Q: How does a binder grip a surface where greasy side chains lie among charges of both signs and strand backbone that needs hydrogen-bond partners? That is the problem at this site on a desulfoferrodoxin ferrous iron-binding domain-containing protein from Gammaproteobacteria.

The target sequence is: MKIFGVSYLLFFMTTFVFASDTVHNSLDYAQVQYVKATQSANGTWCFNTQVRHNDEGWEHYADAWQVVDSKGDVLAERILFHPHDNEQPFTRSVCGVNIPSDNNLVTVRAKCNLHGFGGQTVTIDLARSEGKNYSVVR

The starting 68-residue minibinder is: MKLSKKEKLELMEAMSYQFSQFQNAFFQENRKRNADSGNGSGFHEEYKQQKKIMKEAMQELMKRILNQ

Predicted starting complex, target first:
């Protein structure tokens, strides 16, 4: 009896190995360096996000950062309307962000207009007061 | 009267701040409406279109300010 059926099933199952995301450390990709999350009195959130990128004028600059939940849904986006060639790193904010109280894990990611997402991110557990590259104030 | 380099940067940052506040208010309201209705796909397309129009218009204004 040939084992082709077994080998085929094992090979097929191994092709579902999820590739881990590669973090690009180059400043060609926008890097999220630090995030301060603050909960306002009305229960909404502010995010103060520090970004570093090799901005080179209008043809290559960090053009947005986002707060995403564990499902990948975008909870907030800060549009960066102009290059910051001479202000690196820089910190910008978004406030008034509605986050369900049972949704504690959020990730902040940044992009540029040429390379997109793919640099360093910060993942925040909103139930903690701090963690790697973030703080939380209630 | 011509703006100094410092004044141009200050104006661009003030414009960026105001437009980002408007964009976020629009985004959060549409997130809320779509969560209540259970229809997220129509919001995504409308948001993408509004963002594109706003971003392009505002960036053109900023480039004109820099070239004064």
């Amino acid at each position: 009896m040939k084992i082709f059926g077994v080998s085929y099933l094992l090979f097929f199952m191994t092709t579902f190995v999820f590739a881990s995301d590669t973090v690009h450390n180059s400043l060609d990709y926008a890097q999220v360096q630090y995030v301060k999350a603050t909960q306002s009195a009305n229960g909404t959130w502010c995010f103060n996000t520090q970004v570093r990128h090799n901005d080179e004028g209008w043809e290559h600059y960090a053009d947005a950062w986002q707060v995403v939940d564990s499902k990948g849904d975008v909870l907030a986006e800060r549009i960066l309307f102009h290059p910051h060639d001479n202000e690196q790193p820089f910190t910008r904010s978004v406030c008034g962000v509605n986050i369900p109280s049972d949704n504690n894990l959020v990730t902040v990611r940044a992009k540029c207009n040429l390379h997109g997402f793919g640099g360093q991110t910060v993942t925040i557990d909103l139930a903690r007061s701090e963690g790697k590259n973030y703080s939380v104030v209630r | 009267m011509k703006l100094s380099k410092k004044e141009k940067l200050e104006l661009m940052e003030a414009m960026s701040y105001q437009f980002s506040q408007f964009q976020n208010a629009f985004f959060q309201e549409n997130r809320k409406r779509n969560a209540d209705s259970g229809n997220g796909s129509g919001f995504h397309e409308e948001y993408k279109q509004q963002k594109k129009i706003m971003k392009e218009a505002m960036q053109e204004l900023m480039k004109r300010i820099l070239n004064q």

A: Every structure and binding effect here is computed, not measured. The binder's first helix runs from target H82 and R92 to target L75 and N98. Its second helix meets target E77, D63 and W58, and both touch target I79 and F81. Residues not marked as the target's are the binder's. Each design is built on and compared with the reference, the best so far.

Q: Does Q23R+N24S+F27Y+Q59N weaken or strengthen binding to the target?

A: It weakens predicted binding, so the start remains the reference. R23, S24 and Y27 all engage target E77, but the pose shifts. Position 24 gives up the backbone of target C95, Q28 and R31 lose backbone hydrogen bonds, and the shorter N59 has no lasting partner. The new polar contacts apparently cannot repay these losses.

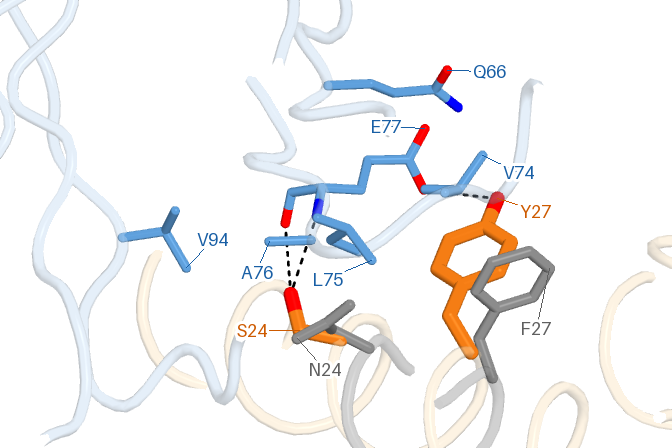
F27Y and N24S near target A76, E77 and V94, with the old binder laid onto the new pose, old side chains gray, new ones orange and target residues blue. Only one of the repeated predictions is pictured each time, with dashes for its possible hydrogen bonds; the text follows the consensus of the predictions, so the two can differ.

Q: After F27L+R31L, how well does this binder bind?

A: Probably better than before, by prediction, and this becomes the reference. On the first helix, L27 keeps only target A76 among the ring's partners, while L31 rests against target L75 without arginine's backbone hydrogen bonds. S20 gains hydrogen bonds to target R78 and I79, and Q28 reaches target V97. The leucines may let the helix settle better on this nonpolar patch.

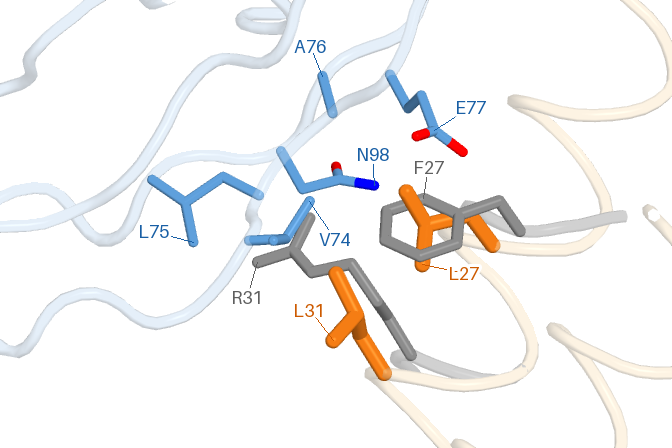
F27L and R31L beside target V74, L75 and A76.

Q: In the computational model, does E13A+S16A+L27V+L31I tighten or loosen the complex?

A: It loosens the complex greatly. A13 forfeits the salt bridge to target R92 and the hydrogen bond to target H82, and A16 cannot hydrogen-bond to target R78 as serine does. V27 and I31 both touch target L75. The lost polar contacts are a plausible cause, though beta-branched residues also suit helices less well than leucine.

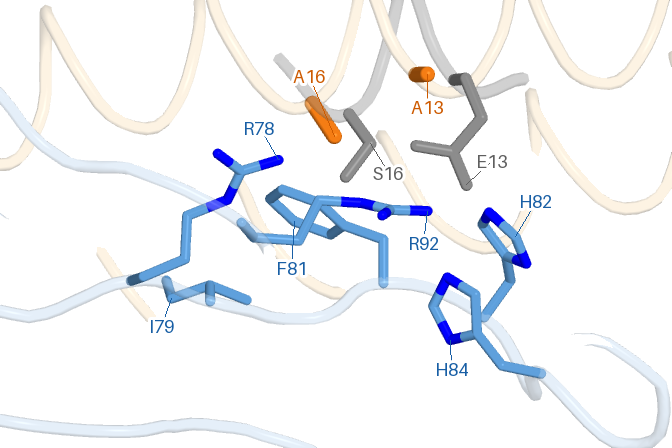
S16A and E13A near target R78, H82 and R92.

Q: Does N24V+Q28S weaken or strengthen binding?

A: It weakens predicted binding sharply. The amides of N24 and Q28 hydrogen-bond to the target backbone, at C95 and at L75 and N98 respectively. Valine offers only nonpolar contact with target V97, and serine just grazes target N98. This stretch seems to need both polarity and reach.

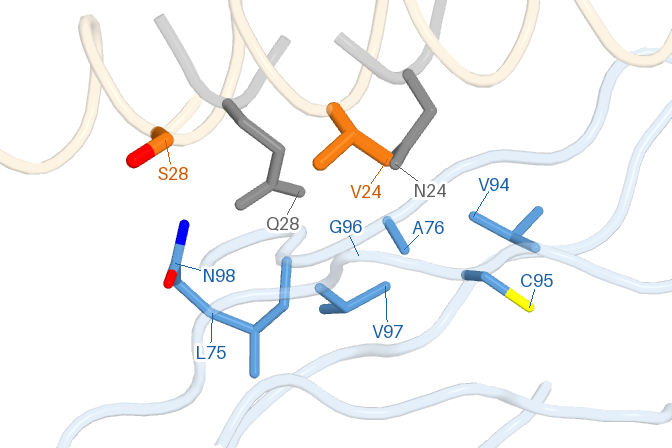
N24V and Q28S near target L75, C95, V97 and N98.

Q: After Y17D+F19A+K55R+Q59K, how well does the binder bind?

A: The model expects better binding, and this design becomes the reference. D17 turns a glancing tyrosine contact into a salt bridge with target R78. On the second helix, R55 keeps the bridge to target D63 and also bonds to its backbone. A19 still touches target F81, while K59 retains target W58 but loses glutamine's hydrogen bonds. Better pairing at 17 and 55 may explain the gain, though neither is isolated.

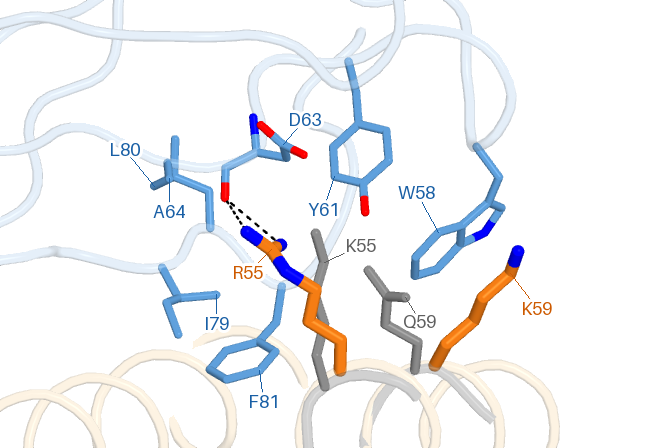
K55R and Q59K beside target W58, Y61, D63 and F81.

Q: In the model, does F26M+M62F tighten or loosen the complex?

A: Neither; it holds about as well, and the reference stays. Position 26 has no consistent target partner either way. F62 meets target W58, F81 and H82 just as methionine does, suggesting room for different hydrophobic shapes.

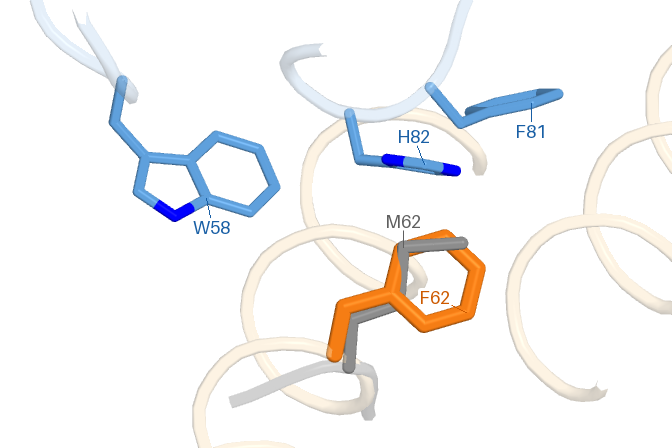
M62F among target W58, F81 and H82.

Q: Does S16E+N24A+R55K+M62F weaken or strengthen binding?

A: It weakens computed binding. E16 bridges to target R78 and R92, but E13 loses its own bridge to that R78, so the acids may compete. A24 drops the backbone bonds to target E77 and C95, and K55 the one to target D63. F62 preserves methionine's contacts, making the other replacements likelier causes.

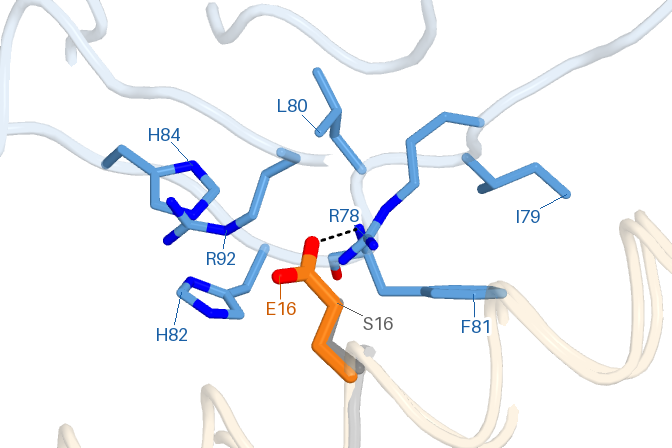
S16E near target R78, F81, H82 and R92.

Q: After E13P+S20N+Q23I+K59A, how well does it bind?

A: Probably far less well, the prediction says. P13 loses glutamate's links to target R78, R92, H82 and H84, and proline can also distort a helix. N20 and I23 still meet target I79, and A59 target W58, but N24 lets go of target V94 and C95. The disturbance appears to extend along the first helix.

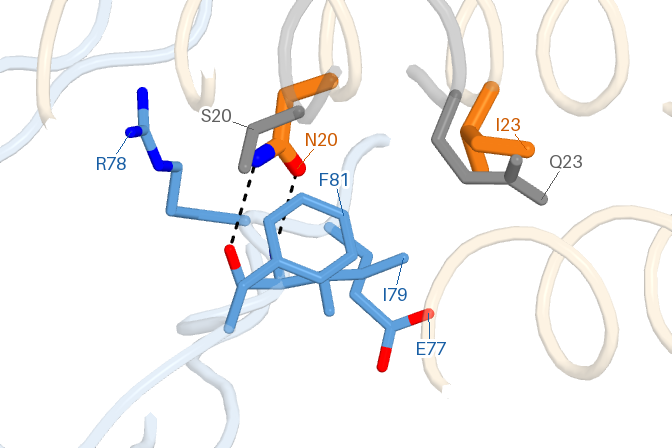
S20N and Q23I beside target R78 and I79.

Q: Does S20A+Q23M tighten or loosen the modelled complex?

A: It tightens the complex, and both replacements enter the reference. A20 gives up serine's hydrogen bonds and nestles against target R78 and F81. M23 lies against target I79, as glutamine does. Nonpolar, helix-friendly side chains may suit the middle of this interface, since burying them carries little cost in shed water.

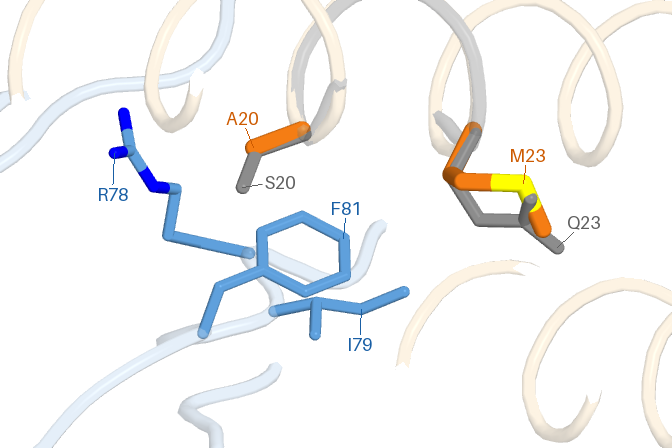
S20A and Q23M beside target R78, I79 and F81.

Q: Does L27I+L31I+R55Y+M58A weaken or strengthen binding?

A: It weakens predicted binding greatly. Y55 keeps the backbone bond to target D63 but cannot form the salt bridge, and the backbone bond to target L80 disappears. A58 offers target F81 less surface, and M62 leaves that ring. The isoleucines retain target A76 and L75, so the damage may lie mainly on the second helix.

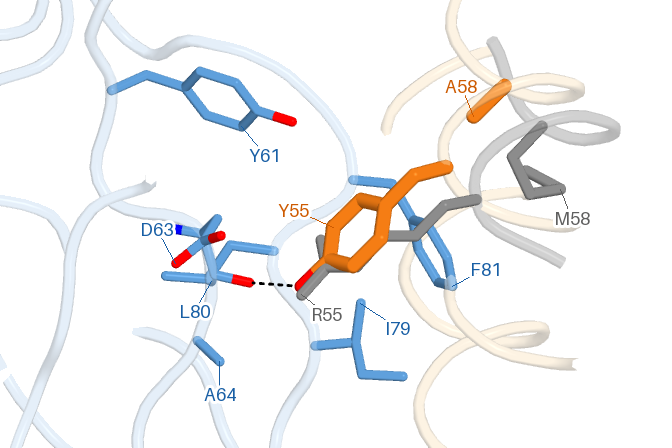
R55Y and M58A near target D63, L80 and F81.

Q: After D36A+Q68L, how well does the binder bind?

A: About as well as before, by prediction, and neither replacement is kept. Position 36 on the first helix and position 68 at the chain's end make no sustained contact with the target before or after, which probably explains the indifference.

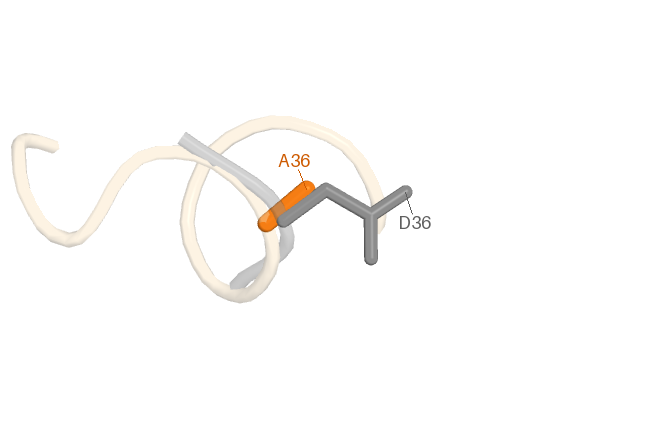
D36A, with no target residue near enough to draw.

Q: In the model, does N24L+Q28V tighten or loosen the complex?

A: It loosens the complex severely. The amides' backbone bonds to target E77, C95, L75 and N98 vanish, and neither new side chain finds a stable partner. Q21 also loses target S93, and L31 target L75. Leucine is close to asparagine in size, which suggests that bulk cannot substitute for hydrogen bonding here.

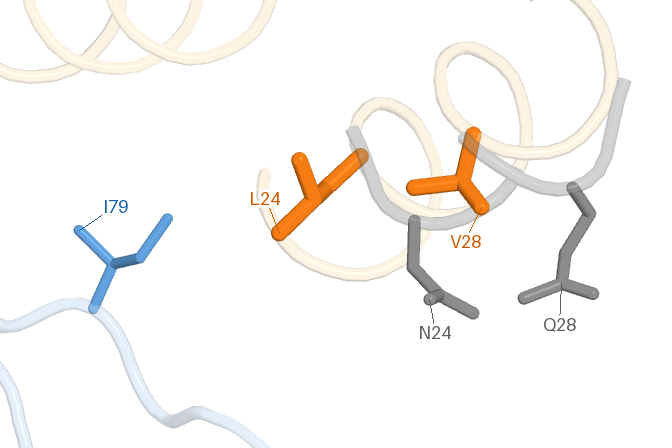
N24L and Q28V with target I79, the old binder laid onto the new pose.

Q: Does N24I+M62Q weaken or strengthen binding?

A: It weakens modelled binding. I24 touches target A76 and V94 without asparagine's backbone bonds, and Q28 loses its bond to the backbone of target N98. Q62 leaves target F81 and H82 to hydrogen-bond with target W58. Either replacement could be responsible.

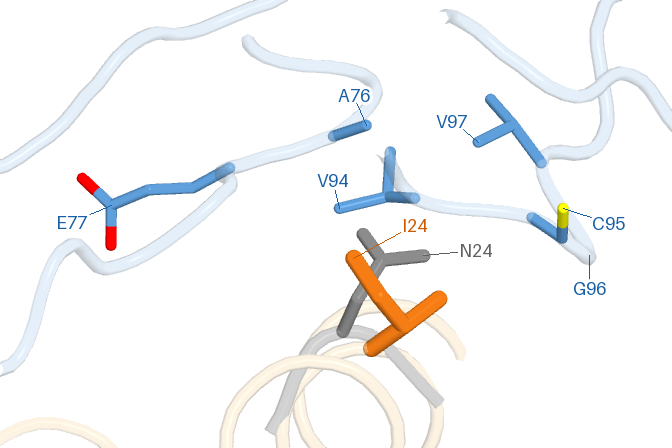
N24I near target A76, E77, V94 and C95.

Q: After A20S+N24V+L27Y+R55M, how well does it bind?

A: It is expected to bind far less well. S20 regains the backbone of target I79, and Y27 hydrogen-bonds to target E77. However, V24 loses asparagine's backbone bonds, and M55 keeps target I79 and F81 while abandoning target D63. Removing polar anchors from both helices probably outweighs the gains.

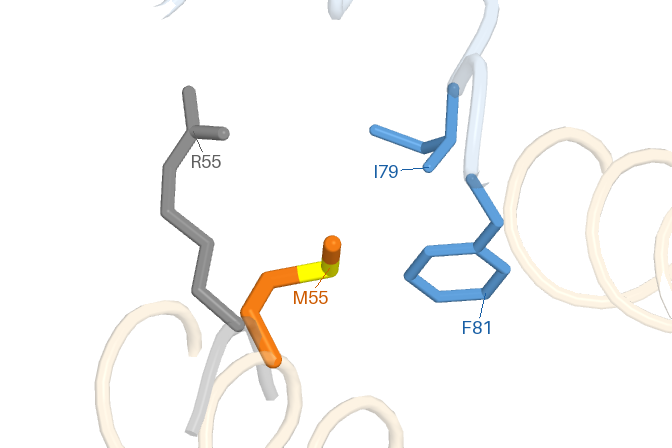
R55M beside target I79 and F81, the old binder laid onto the new pose.

Q: Does E13K+L31I+Y47A+K51Y tighten or loosen the computed complex?

A: It loosens the complex. K13 puts a positive charge near target R92 in place of a salt bridge. Target E77 loses its hydrogen bond from Y47, and its bridge with K51 becomes a hydrogen bond with Y51. I31 still touches target L75. Poorer charge matching is a reasonable reading.

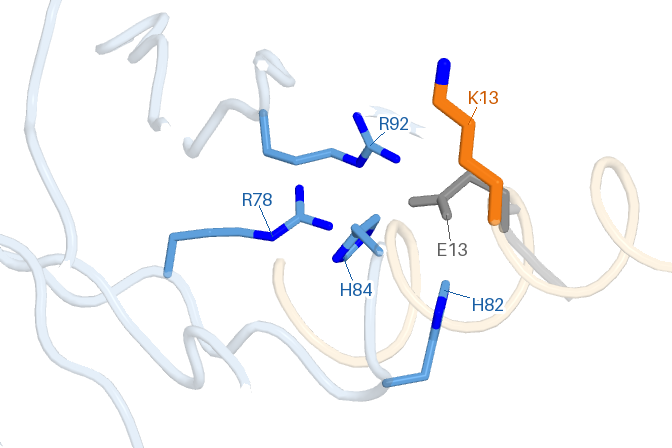
E13K near target R78, H82, H84 and R92.

Q: Does A19F+M62L weaken or strengthen binding?

A: Neither; predicted binding is about steady, and the reference stands. F19 touches target F81 as alanine does, and L62 keeps methionine's contacts with target F81 and H82. Restoring the ring at 19 brings no evident benefit in this pairing.

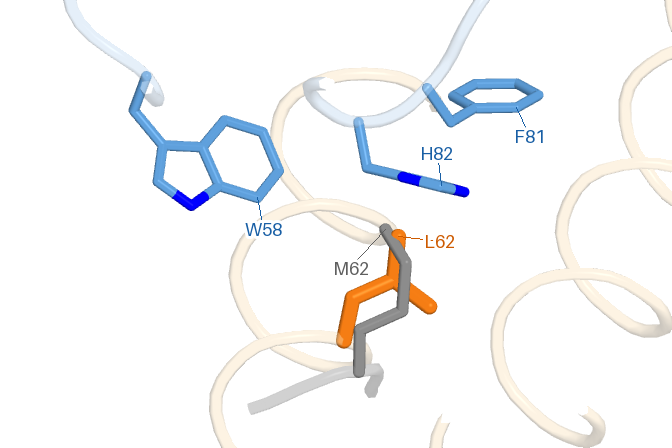
M62L near target W58, F81 and H82.

Q: After M58L+M62F, how well does this binder bind?

A: Probably about as well as before, according to the model, so the reference is unchanged. L58 takes over methionine's contact with target F81, while F62 keeps target H82 but leaves target F81. This part of the second helix seems tolerant of exchanges among large hydrophobic residues.

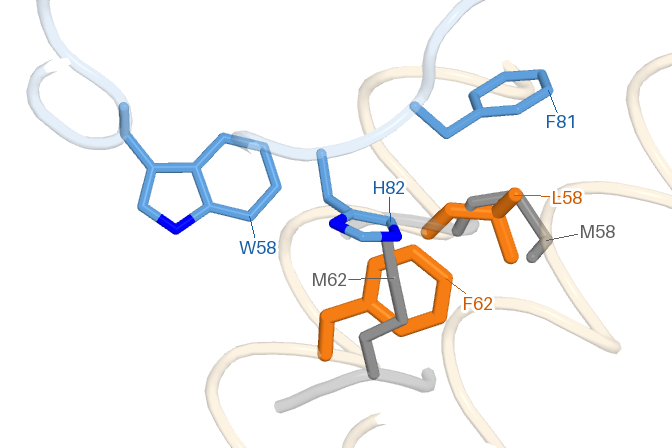
M62F and M58L near target W58, F81 and H82.

Q: Which design comes out best overall?

A: The one carrying Y17D+F19A+S20A+Q23M+F27L+R31L+K55R+Q59K. Its predicted binding is far better than the start's, and its interface is modelled with confidence.

Its sequence is: MKLSKKEKLELMEAMSDQAAQFMNAFLQENLKRNADSGNGSGFHEEYKQQKKIMREAMKELMKRILNQ

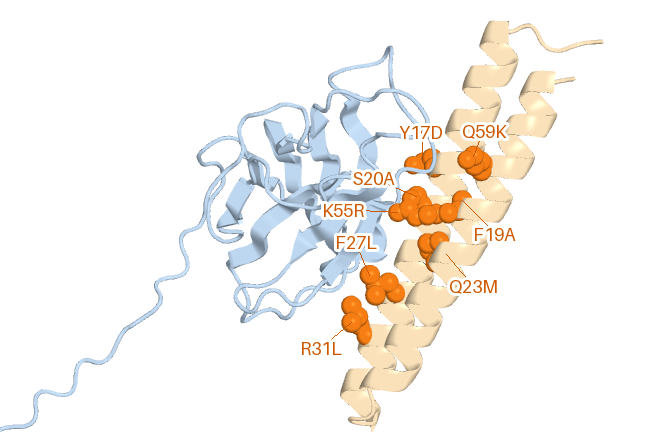
The whole final complex, with the target pale blue, the binder pale orange and side chains that differ from the start as orange spheres.

Q: What does this target want from a binder?

A: The predictions favor a nonpolar center flanked by polar anchors, though replacements come in groups, so individual roles are inferred. The amides N24 and Q28 should reach the target backbone at E77, C95, L75 and N98. Acids at 13 and 17 should face target R92 and R78. Arginine at 55 serves both the charge and the backbone of target D63, while Y47 and K51 pair with target E77.

Around target I79 and F81, the favored residues are alanine at 20, methionine at 23 and sizeable hydrophobics at 58 and 62, with either alanine or phenylalanine at 19. Leucines at 27 and 31 cover target A76 and L75.

The predictions argue against trading the amides for short or greasy side chains, removing or reversing the charge at 13, and giving up arginine at 55. Every design that does so fares worse, even when it gains contacts elsewhere.